# Refining a helical minibinder against a DUF1330 protein

The binder covered a mostly helical surface of its target, a DUF1330 domain-containing protein from Pseudomonadota. Leucine, methionine and proline gave this patch a nonpolar character, with charged side chains alongside them. All structures were predicted, and every statement about binding rests on computation rather than measurement.

Target sequence: MPAYMIVEVETTDEALMAEYRKHTPGLVAKFGGKFIVRGGKTRTLEGGWTPPRVVVLEFPSYEAAEKFYESPEYKPVLEMRLKAGKSKAILVDGHSG

Starting binder, 63 residues: SDEEEERMLERQKAALYQQIRKLMEAFMSGEGDAEALEAQIGKALSQISALNERLEEVRRRMQ

Backbone model:
Amino acid sequence: MPAYMIVEVETTDEALMAEYRKHTPGLVAKFGGKFIVRGGKTRTLEGGWTPPRVVVLEFPSYEAAEKFYESPEYKPVLEMRLKAGKSKAILVDGHSG
Amino acid sequence: SDEEEERMLERQKAALYQQIRKLMEAFMSGEGDAEALEAQIGKALSQISALNERLEEVRRRMQ
Repeated sequence: MPAYMIVEVETTDEALMAEYRKHTPGLVAKFGGKFIVRGGKTRTLEGGWTPPRVVVLEFPSYEAAEKFYESPEYKPVLEMRLKAGKSKAILVDGHSG
Repeated sequence: SDEEEERMLERQKAALYQQIRKLMEAFMSGEGDAEALEAQIGKALSQISALNERLEEVRRRMQ
């Protein structure tokens, strides 16, 4: 059952964030994931929620997403994102309806 | 002057970005000691954060 990592990002250091983004496609793919939203256009419909950039990753399972996020390979890459801006991220299980 | 300080800080930041690129290439390729590379990357990132804070201060004074 797929799971999703949803990330909201406000970039404060564009050069550093650009460096971060170079490394994520390969790592995400290594853990079986793929980008399904990568900074696409957003429109606020209600609630005043206006994230500047949204990323959604799909993984084959919740466990695969956890393994990606907690991997030694991702650790310094994640540190780049955390220093390059403000972000919020969650993992959420998919619906098998 | 504030303008000279801003230019100096920008040069230091550019050097740190180049250092981070080299460290990340080594880390991602499996070259060398991964734990030491990770620590060096973390240190360089902290230095960039400090430079960004200082740049914001200098630029505010230049308004």

The binder's first helix presented Y17, R21, M24, F27 and M28 to the target, and its second presented E38, I41, L45 and N52. Each mutant was built on and compared with the current lead, initially this starting design.

## 1. E38->K and S49->T

Binder E38 formed a salt bridge with target K75 but lay near the like-charged E79; S49 grazed target K83. Predicted binding went down, and the starting design stayed. K38 rested on target P76, while T49 still only grazed K83. Placing lysine near K75 may have been unfavorable.

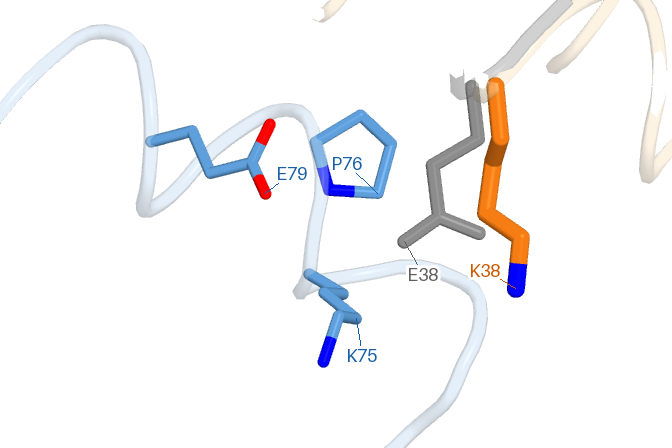
E38->K near target K75, P76 and E79, with the old side chain gray, the new one orange and target residues blue. Throughout, dashed lines are the polar contacts of just the one model drawn; the text goes by what most predictions agree on, which may be fewer bonds.

## 2. S49->V and N52->R

On the second helix, S49 skimmed target K83 and N52 hydrogen-bonded to target D13. Computed binding strength was higher, making this mutant the current lead. V49 packed against K83, while R52 formed a salt bridge with D13 and a hydrogen bond to the K83 backbone. Added nonpolar surface, arginine's charge and reach, or both could explain the gain.

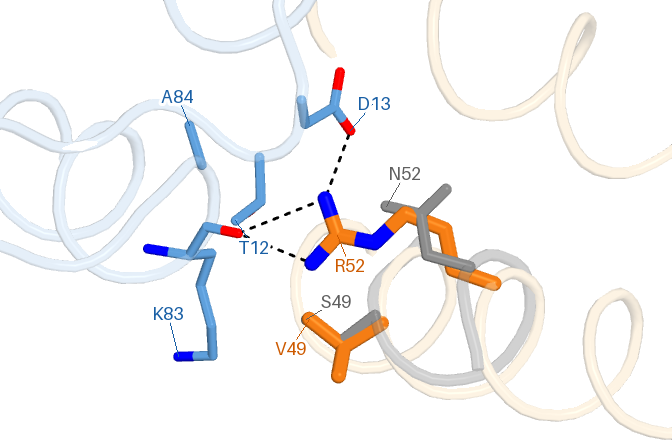
N52->R and S49->V with target T12, D13, K83 and A84.

## 3. M24->H and E38->K

Binder M24 lay against target H23 and M80, and E38 paired with target K75. The modelled complex bound less tightly than the current lead. The binder adopted another pose, with H24 hydrogen-bonding to the backbone of target L82 and G85, and K38 meeting target K83. The replacements probably suited the original site poorly.

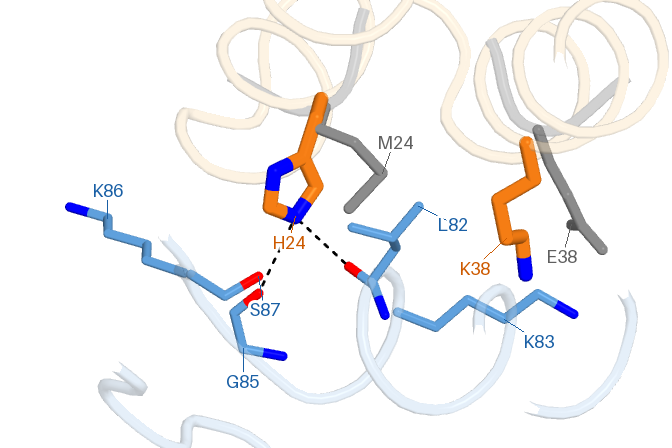
M24->H and E38->K near target L82, K83, G85 and K86, with the old binder laid onto the new pose.

## 4. I20->V and F27->L

On the first helix, I20 touched target L16, and F27 covered target E73 and P76. Predicted binding fell sharply. V20 merely brushed target M80, and L27 kept P76 but lost E73. Both side chains had shrunk, probably leaving the interface less well filled.

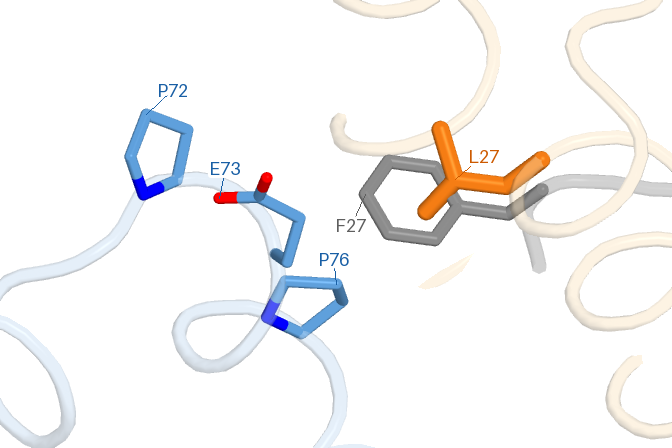
F27->L with target P72, E73 and P76.

## 5. M28->E and R52->M

Binder M28 contacted target H23 and L27, while R52 linked target D13 and K83. Binding strength was predicted to be lower than for the current lead. E28 hydrogen-bonded to H23 but left L27, and M52 scarcely reached D13. The lost packing and arginine interactions may have outweighed a new salt bridge between binder R21 and target E19.

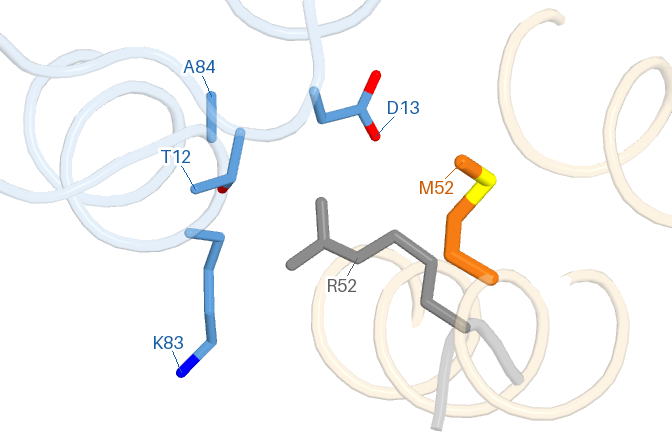
R52->M with target T12, D13, K83 and A84.

## 6. M24->E and E38->L

Binder M24 sat against target H23 and M80, and E38 bridged to target K75. The complex was expected to bind far less tightly. The binder could not be placed reliably, so its new contacts were unknown. Burying a charge beside M80 was one plausible cost.

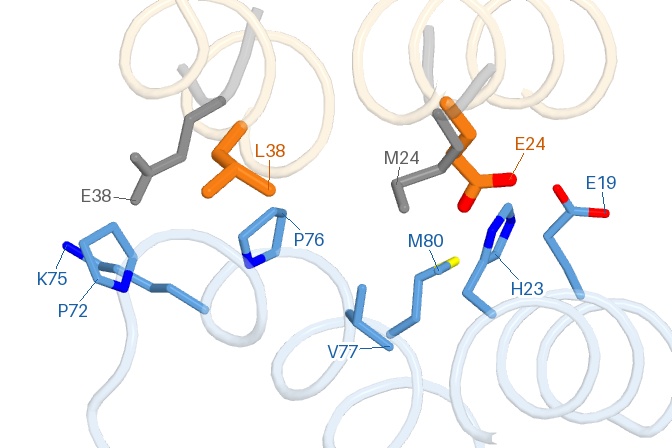
M24->E and E38->L laid onto the earlier pose, near target H23, K75, P76 and M80.

## 7. R21->Y and L45->Q

Binder R21 leaned on target E19, while L45 nestled among target L16, E79 and M80. Computed binding dropped steeply, and no dependable pose emerged. Polar glutamine probably fitted leucine's oily surroundings badly, although the tyrosine could also have contributed.

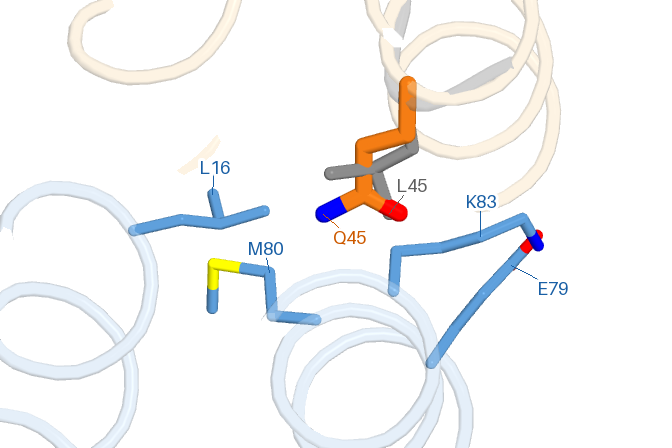
L45->Q laid onto the earlier pose, with target L16, E79, M80 and K83.

## 8. E38->D and L45->F

Binder E38 paired with target K75, and L45 filled the space by target L16, E79 and M80. Predicted binding strength was far below that of the current lead. The binder's placement was again uncertain. Phenylalanine may have been too bulky, or aspartate too short.

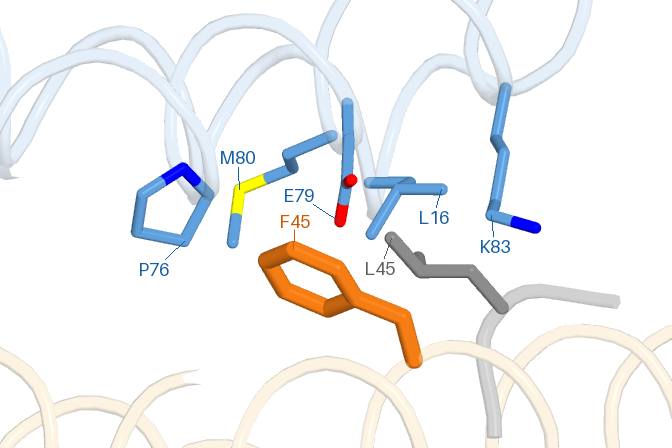
L45->F with target L16, P76, E79, M80 and K83.

## 9. L16->V

The binder's own L16, on its first helix, made no consistent target contact. The modelled complex bound about as tightly as the current lead, which was retained. V16 also stayed off the target, a likely reason for the tolerance, although binder Y17 and I20 lost some packing.

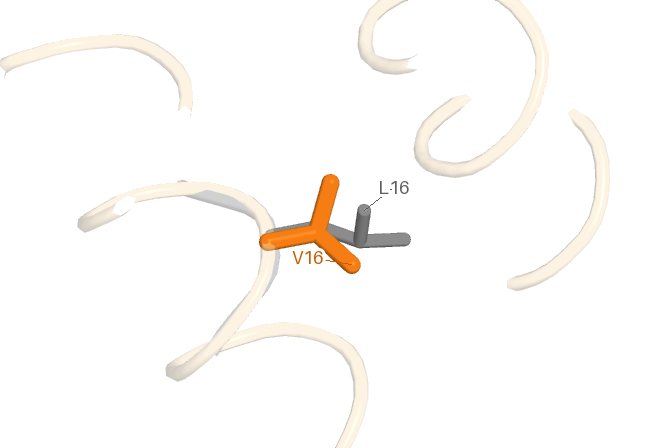
Binder L16->V, with no target residue close enough to draw.

## 10. M24->I

Binder M24 rested on target H23 and M80. Predicted binding stayed essentially flat, and the replacement was not kept. I24 preserved both contacts and added target P76, suggesting that another nonpolar side chain of similar size could serve here.

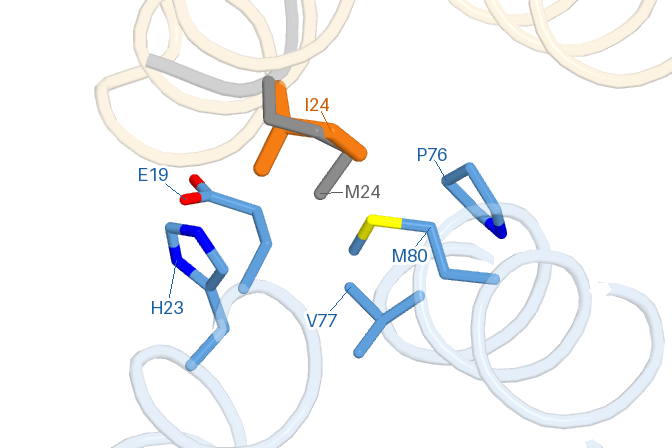
M24->I with target H23, P76, V77 and M80.

## 11. I41->F

On the second helix, I41 packed against target P76. Computed binding strength was much lower than for the current lead. F41 reached target M80 as well as P76, while binder I20 lost target L16. The ring may have wedged the surfaces out of their best fit, a reminder that an added contact need not help.

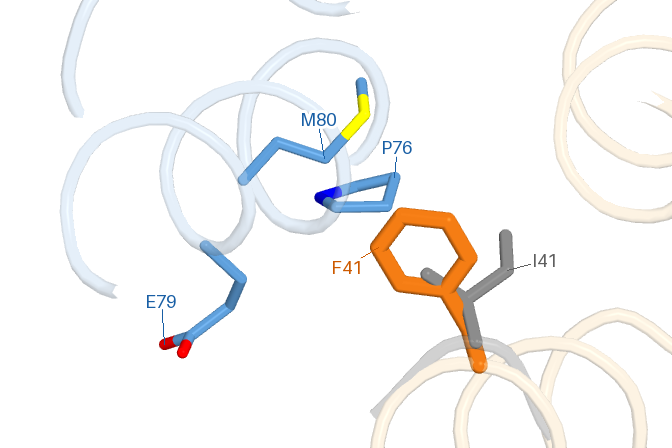
I41->F with target P76, E79 and M80.

## 12. M24->L and R52->Q

Binder M24 touched target H23 and M80, and R52 held target D13 and the K83 backbone. The complex was predicted to bind much less tightly. L24 made the same contacts as the tolerated I24, whereas Q52 hardly met D13. That cast suspicion on the loss of arginine, even though binder K13 now paired with D13, but neither replacement was tested alone.

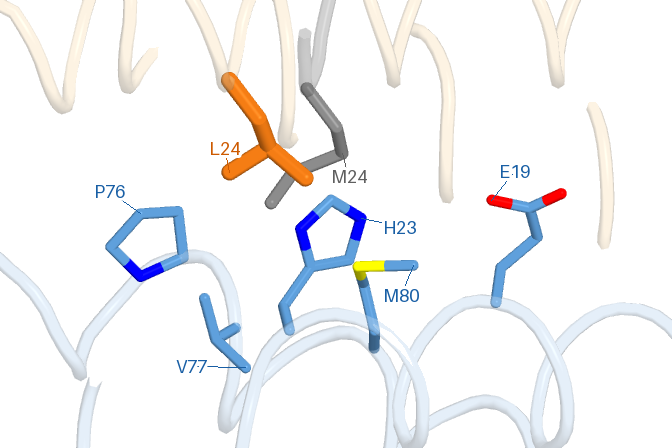
M24->L with target H23, P76, V77 and M80.

## 13. E31->K and E38->H

E31, in the binder's loop, had no lasting target contact, while E38 formed its salt bridge with target K75. Predicted binding went up, and both replacements entered the current lead. H38 packed against target K75, P76 and E79 and hydrogen-bonded to E79. Histidine may have suited these mixed charges better than glutamate or lysine. K31 remained off the target, though a longer-range electrostatic effect was possible.

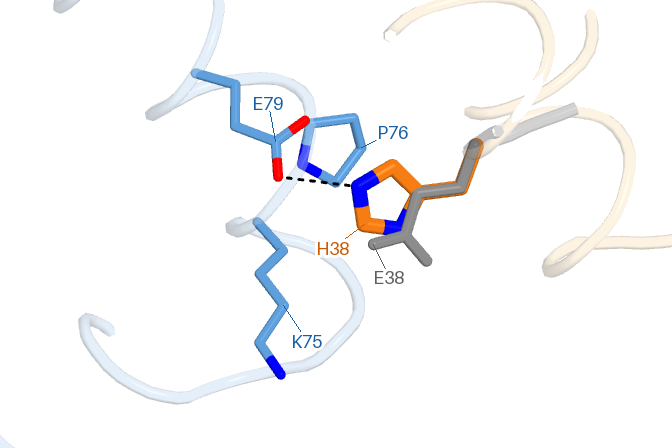
E38->H with target K75, P76 and E79.

## 14. M28->L and I41->F

Binder M28 lay on target H23 and L27, and I41 on target P76. Expected binding strength was far lower than for the current lead, with no trustworthy pose. Because I41->F had already been damaging alone, it was the likelier cause; the effect of M28->L remained unclear.

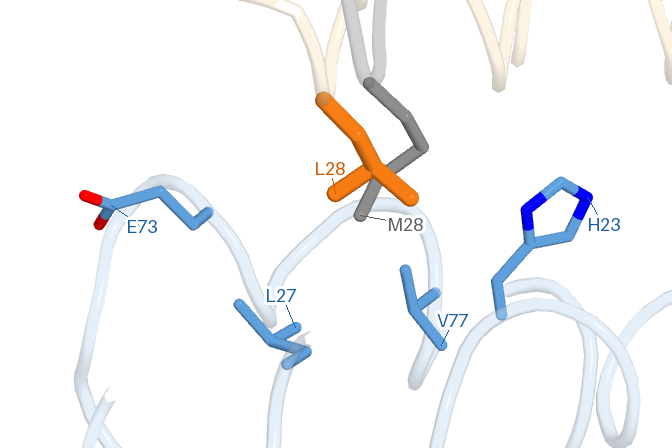
M28->L with target H23, L27, E73 and V77.

## 15. F27->W and V49->Q

Binder F27 covered target E73 and P76, and V49 touched target K83. The modelled complex bound about as tightly as the current lead, so neither replacement was kept. W27 retained the packing and hydrogen-bonded to the E73 backbone. Q49 hydrogen-bonded to K83, while binder R52 switched its backbone partner from target K83 to T12. The new bonds perhaps only repaid the cost of displacing water.

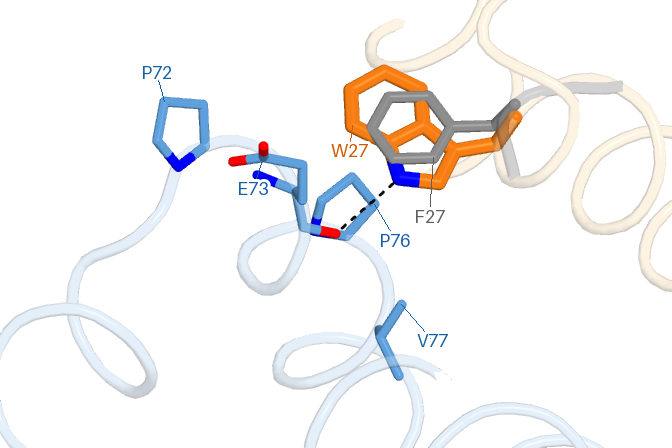
F27->W with target P72, E73, P76 and V77.

## 16. I48->L

On the second helix, I48 made only glancing contact with target D13. Computed binding rose, and the replacement was kept. L48 packed against target L16. Leucine branches farther from the backbone than isoleucine, which probably brought the same nonpolar bulk within reach of that residue.

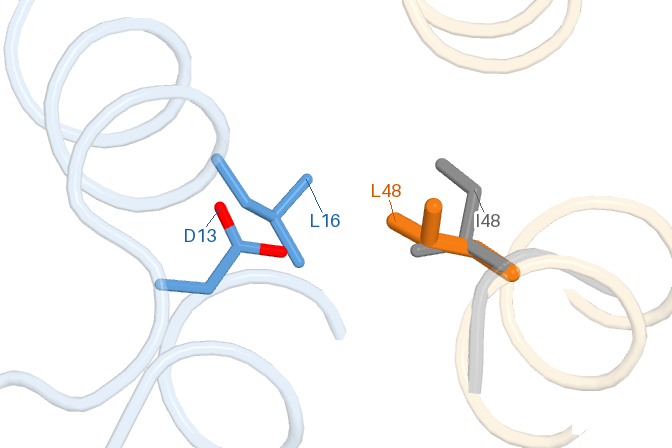
I48->L with target D13 and L16.

## The final design and what the target favors

The best design carried E31->K, E38->H, I48->L, S49->V and N52->R. It had a confidently modelled interface and was predicted to bind far better than the start.

Final sequence: SDEEEERMLERQKAALYQQIRKLMEAFMSGKGDAEALHAQIGKALSQLVALRERLEEVRRRMQ

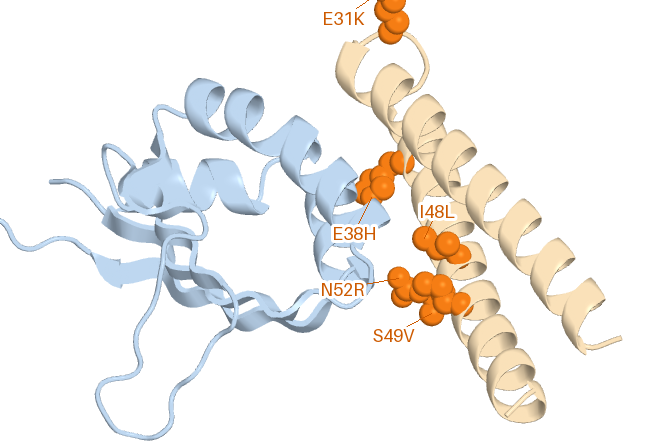
The final complex, with the target pale blue, the binder pale orange and side chains that differ from the start as orange spheres.

The predictions favored a closely fitted aliphatic core: binder I20, L45 and L48 on target L16, I41 on target P76, and methionine or isoleucine at position 24 against target H23 and M80. Beside it, they favored an aromatic ring at binder position 27, with M28 retained against target H23 and L27.

Around that core, the preferred design placed Y17 and R52 at target D13, R21 at target E19, and H38 by target K75 and E79. Binder position 49 appeared to accept valine or glutamine against target K83. The clearest thing to avoid was phenylalanine at position 41. Paired replacements also argued, less directly, against polar residues at 24, glutamine or phenylalanine at 45, lysine at 38, smaller side chains at 20 and 27, and giving up arginine at 52.